Interviewer: A phenylalanine stands out as the only aromatic residue at this site on a DUF507 family protein from Acidobacteriota. The binder is a 69-residue minibinder with three helices.

The target: MALSDSRLKASSAFVARRLLSEGLVRGLAAAGLRRAVEGVLAADRERERELDREVDALLRKNAPAIRATGADHAEMFRKAKRMLAQKKGIPL

The starting binder: MEEEEAREELAEVLIRLERGFREPLREKGGGGDPAAEALIAGFRRFRRELEDRPEVLEEWREELERAEE

Modelled complex:
Amino acid sequence: MALSDSRLKASSAFVARRLLSEGLVRGLAAAGLRRAVEGVLAADRERERELDREVDALLRKNAPAIRATGADHAEMFRKAKRMLAQKKGIPL
Amino acid sequence: MEEEEAREELAEVLIRLERGFREPLREKGGGGDPAAEALIAGFRRFRRELEDRPEVLEEWREELERAEE
């Protein structure tokens, strides 16, 4: 998920507000819940950004061999990302 | 943004939240934190309700547009 900082903050506030106003969770302060939701989403985003960087580095390291195959870069990126995520236990 | 795209995007946010709050619980054998379990249940209920609540999706789209201004 590629949320900008502003969208991530807005989504966090919206979800937290909705959970409380609809009675889906109880006994939590609104600001604390918003921060917890934001923290989890931010960590998830950073984990995926880090995975993307690793995939990019892998493809750059093997660029000559990949070019020799004629493979489409976007397809190679998607396949490598899926394989690396599975190896690392990261759900996509 | 089409309604179906908005639904999928918000549902994805909720799925990632369930996952993020659940991962520490797996390390503890799946239990021992009632607050985390309550949040996970709340995210699941919210996600289920999205199927029947287009007004929620419209509110969410408006919040996102406002954030991007």

How is a substitution judged?

Designer: Structures and binding effects alike come from computation, with nothing measured. Each step is compared with the parent sequence, the best design so far.

Interviewer: What does L17K do in the binder's first helix?

Designer: It underperforms badly in silico. Binder L17 nestles against target V37, V40 and L41, whereas the lysine variant cannot be placed with confidence. That hydrophobic patch probably cannot accommodate a charge.

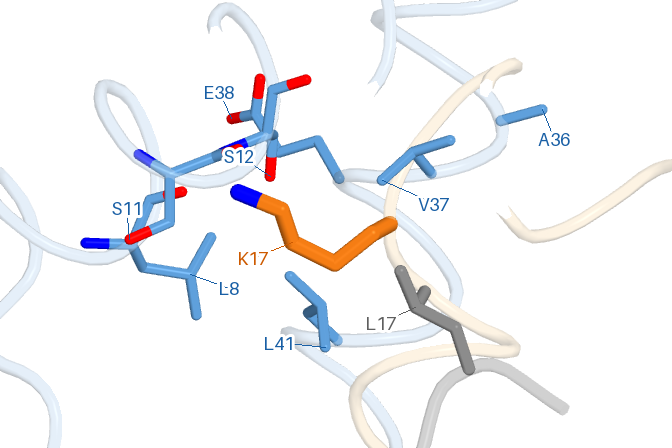
L17K overlaid on the parent's pose near target V37 and L41, with the old side chain gray, the new one orange and target residues blue. In every panel, a dashed line is a polar contact in that particular model; some don't hold up in repeat predictions, and the text doesn't count them.

Interviewer: And R16H/F46D, spanning the first two helices?

Designer: The modelled interface deteriorates. Histidine replaces binder R16's salt bridges to target D44 and E48 with a hydrogen bond to D44. Aspartate gives up binder F46's packing against target V15, R18 and L24, pairing with R18 but approaching the like-charged E22. Either substitution could be responsible.

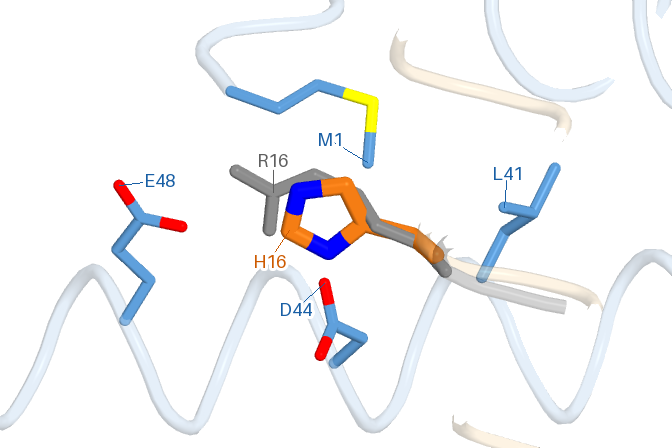
R16H beside target M1, D44 and E48.

Interviewer: What about E12Y, in the first helix?

Designer: It is predicted to diminish binding. Both side chains lie against target M1, and binder L17 gains contact with target V15, so the contacts leave this unexplained.

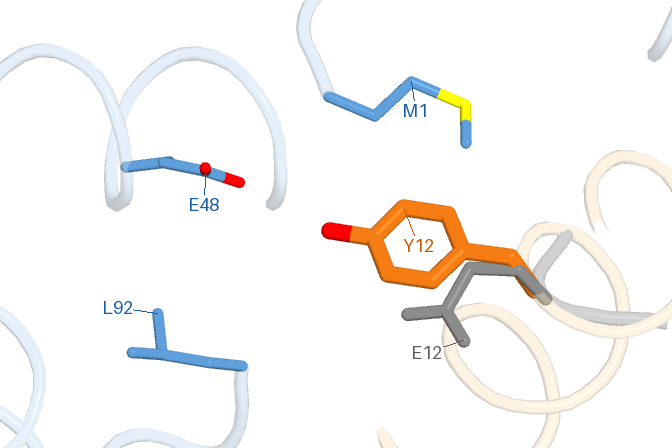
E12Y with target M1, E48 and L92.

Interviewer: How does L64E fare in the third helix?

Designer: The modelled interface deteriorates sharply. Binder L64 rests against target R7; glutamate keeps that contact, adds a salt bridge and reaches target A10. However, the bridges from binder E68 to target R7 and binder R53 to target E22 disappear. The new acid may be competing for an arginine that already has partners.

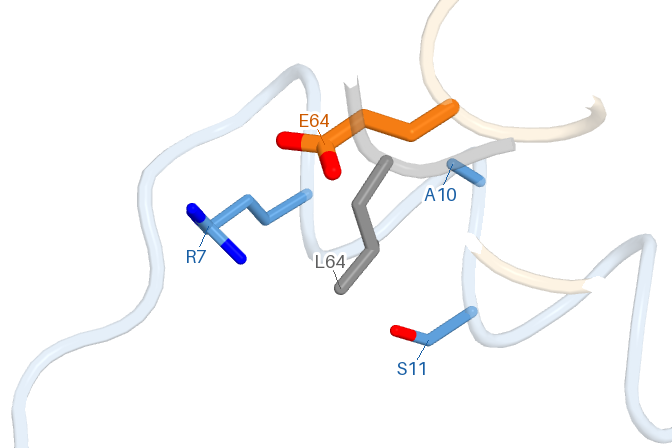
L64E near target R7, A10 and S11.

Interviewer: Back in the first helix, E9D?

Designer: Predicted binding is about level, so the parent sequence stays. The shorter acid loses the salt bridge to target R7, which suggests that this bridge contributes little, although other contacts also shift.

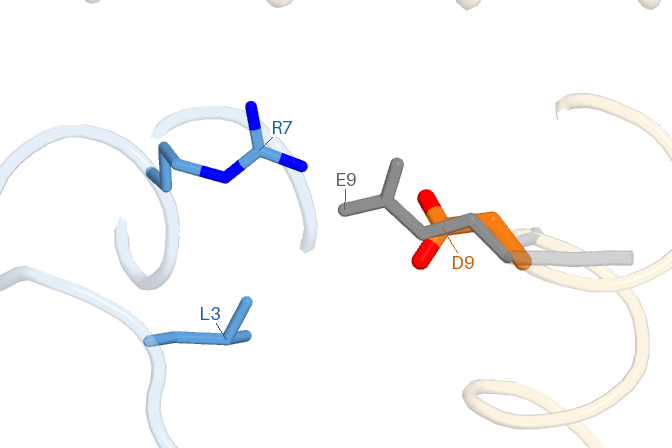
E9D alongside target L3 and R7.

Interviewer: What comes of R53N/W60M?

Designer: The pair underperforms in silico. In the binder's loop, asparagine loses R53's salt bridge to target E22. In the third helix, methionine keeps the tryptophan's contact with target F14 and adds S11. The missing bridge or the missing ring could each matter.

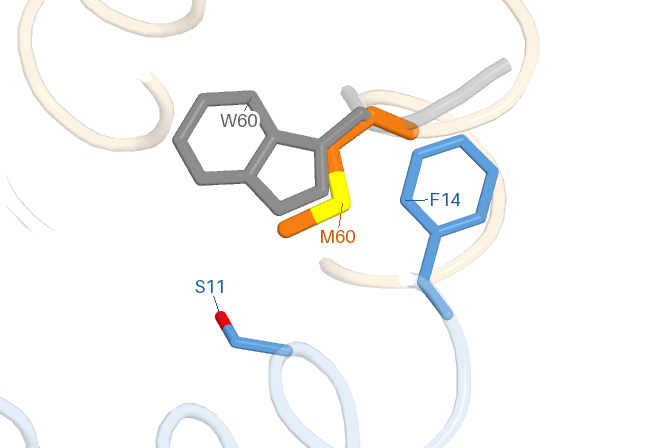
W60M next to target S11 and F14.

Interviewer: And F46K/E59L?

Designer: This step is predicted to diminish binding greatly, and no reliable binding arrangement emerges. It removes binder F46's ring from target V15, R18 and L24, along with the acid through which binder E59 pairs with R18. Adding positive charge near that arginine while withdrawing negative charge is plausibly unfavorable.

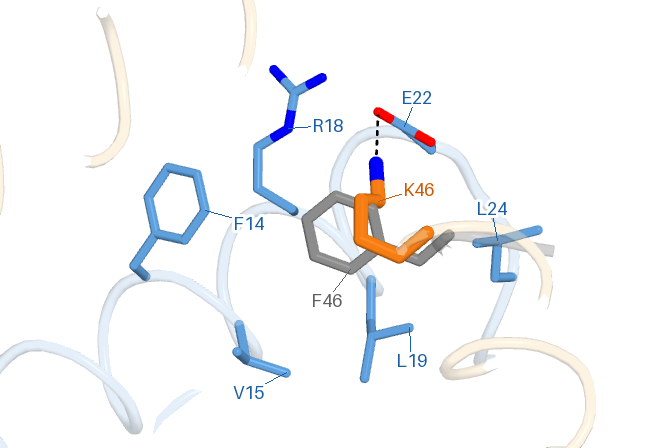
F46K among target V15, R18, E22 and L24.

Interviewer: What happens with R16Q/F21V, both in the first helix?

Designer: The modelled interface deteriorates. Glutamine loses the bridges to target D44 and E48 and only grazes the surface. Binder F21 spans target A36, V37 and V40, while valine reaches just V40. Charge pairing and hydrophobic coverage shrink together, so their costs cannot be separated.

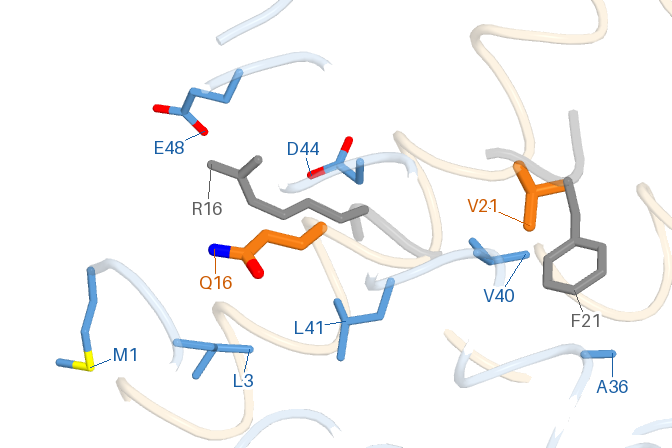
R16Q/F21V with target A36, V40, D44 and E48.

Interviewer: How about F43V/E59D?

Designer: That variant underperforms in silico. From the second helix, binder F43 contacts target V15, L19 and V37, but valine hardly reaches L19. Aspartate preserves binder E59's contacts with target F14 and R18, making the lost ring the likelier cause, though it is not isolated.

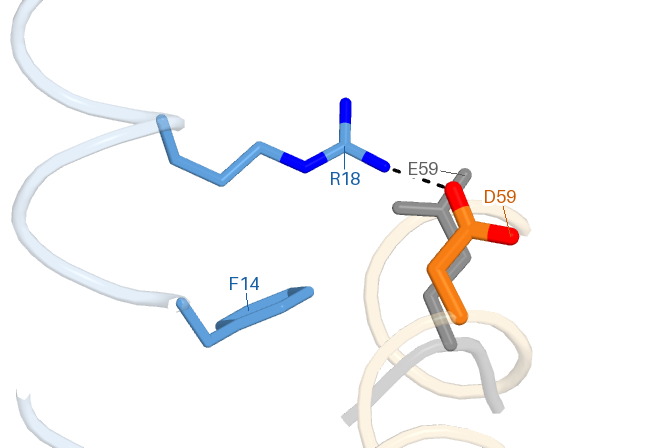
E59D beside target F14 and R18.

Interviewer: And R53P alone?

Designer: It is expected to diminish binding. Binder R53 bridges to target E22, despite sitting near the positive R18, while proline makes no lasting target contact. Losing that bridge would also fit the earlier asparagine variant, and proline may constrain the loop besides.

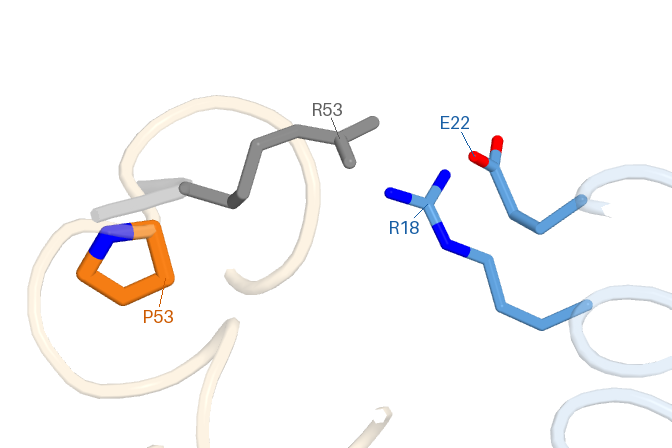
R53P near target R18 and E22.

Interviewer: What does W60F/E68D do in the third helix?

Designer: The modelled interface improves, and this becomes the parent sequence. Phenylalanine keeps an aromatic ring against target F14 and adds S11. Aspartate retains the salt bridge to target R7 without the glutamate's packing. Elsewhere, binder R19 hydrogen bonds to the backbone of target L92, binder F46 reaches target L19, and binder A67 meets target R7. The smaller side chains may let the helix settle better, but neither earns the credit alone.

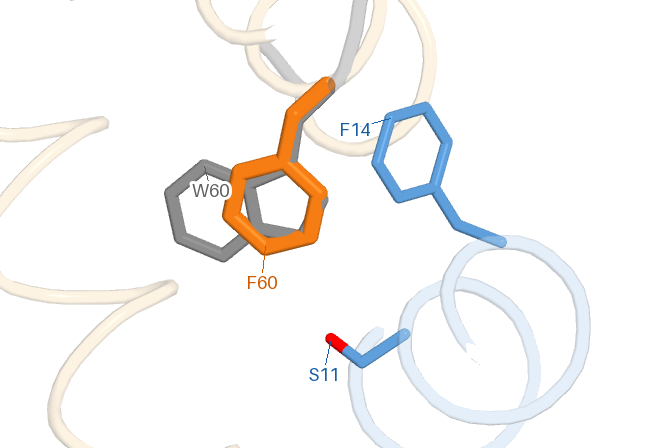
W60F with target S11 and F14.

Interviewer: In the same helix, V56I?

Designer: The prediction hardly moves, and valine stays. Both side chains touch target F14 and R18, so the extra carbon seems to offer little, with gains and losses elsewhere perhaps cancelling.

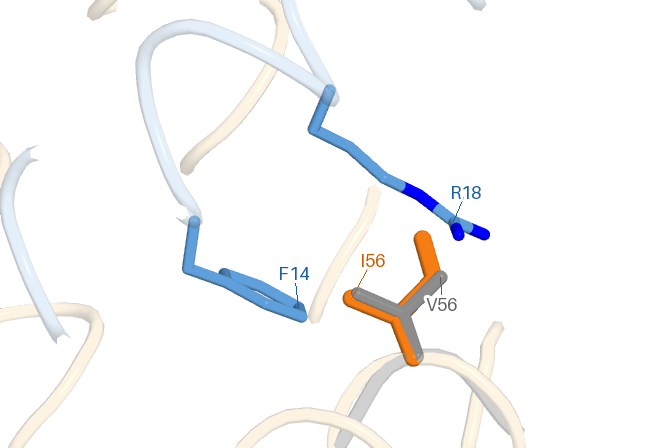
V56I alongside target F14 and R18.

Interviewer: And E63M, farther along?

Designer: It performs about equally in silico and is not carried forward. Methionine keeps the glutamate's contact with target F14 and adds A10, while binder F46 loses target V15. The position appears to tolerate either chemistry.

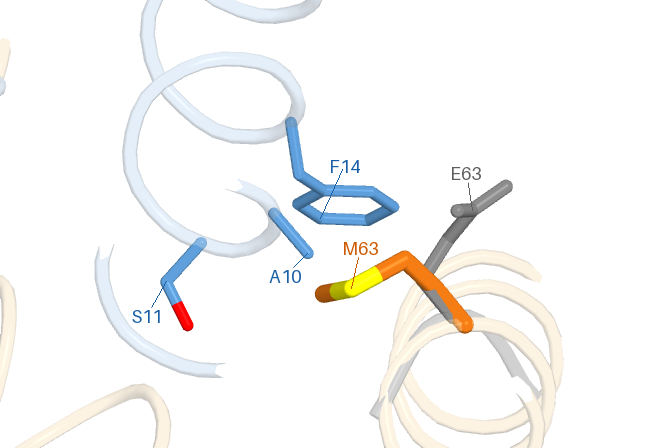
E63M next to target A10, S11 and F14.

Interviewer: What follows from L14P/A38S?

Designer: The pair is predicted to diminish binding severely. Binder L14 leans on target V15, a contact proline loses. Binder position 38, in the second helix, merely brushes target L24 as either alanine or serine. Proline is the stronger suspect, since it lacks the backbone hydrogen that helical bonding needs, but this step cannot prove it.

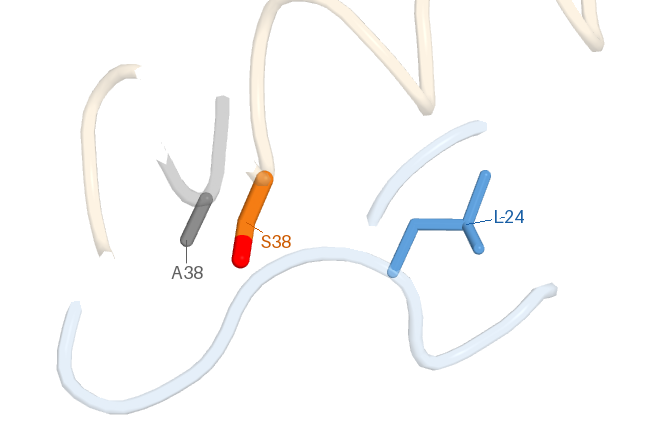
A38S near target L24.

Interviewer: How does E9L fare?

Designer: It outperforms the parent sequence in silico and is kept. Leucine trades the salt bridge with target R7 for packing against target M1 and L3, and binder V13 also picks up M1. As E9D suggests, the bridge seems dispensable, and a nonpolar side chain can apparently make better use of the target's hydrophobic N-terminus.

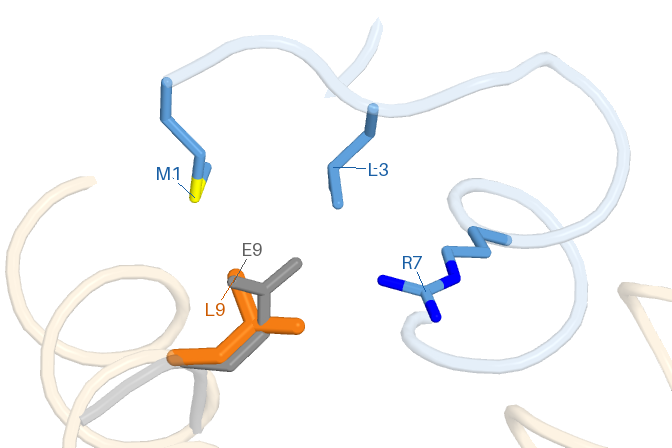
E9L beside target M1, L3 and R7.

Interviewer: And F60M/A67Y?

Designer: The modelled interface deteriorates markedly. Methionine retains the contacts with target S11 and F14. Binder A67 sits against target S6 and R7, with a backbone hydrogen bond to S6, whereas tyrosine meets target K9, A10 and A13 and hydrogen bonds to R34. Meanwhile, the binder's first helix loses contacts with target M1 and L3. The bulky tyrosine may displace the binder, though losing the ring at binder position 60 could contribute.

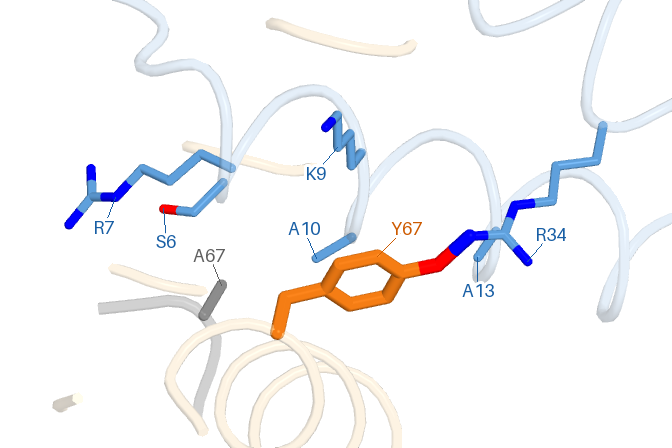
A67Y among target S6, R7, K9, A10, A13 and R34.

Interviewer: Which design comes out best overall?

Designer: The one carrying E9L/W60F/D68 in place of E68, written E9L/W60F/E68D. It far outperforms the starting binder in silico, and its interface is predicted with confidence.

Its sequence: MEEEEARELLAEVLIRLERGFREPLREKGGGGDPAAEALIAGFRRFRRELEDRPEVLEEFREELERADE

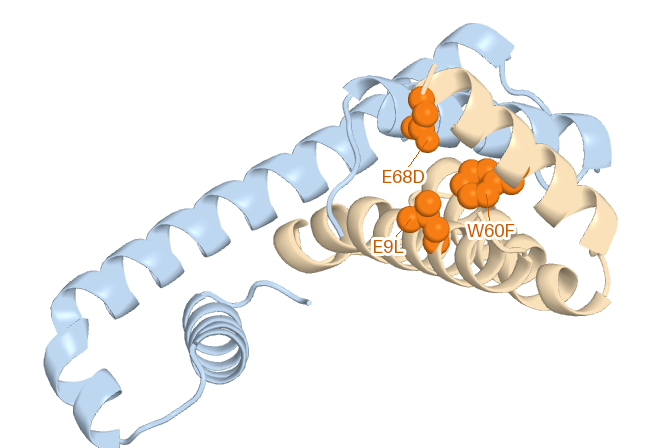
The whole final complex, with the target pale blue, the binder pale orange and the side chains that differ from the start as orange spheres.

Interviewer: So what does this target want from a binder?

Designer: The predictions favor a hydrophobic center, with binder L14, L17, F21, F43 and F46 covering target V15, L19, L24, V37, V40 and L41. Only binder L17 is probed alone; support for the others comes from paired substitutions. They also favor leucine at binder position 9, against target M1 and L3, and the combination of binder F60 against target F14 with binder D68 near target R7.

Around that center, the favored designs keep complementary charges: binder R16 for target D44 and E48, binder R53 for target E22, and binder E59 for target R18. Binder positions 56 and 63 allow some latitude. On the binder, the predictions argue against lysine at 17, glutamate at 64, tyrosine at 12 and proline at 53 and, less directly, against charge at 46, proline at 14, valine in place of the central phenylalanines and bulk at 67.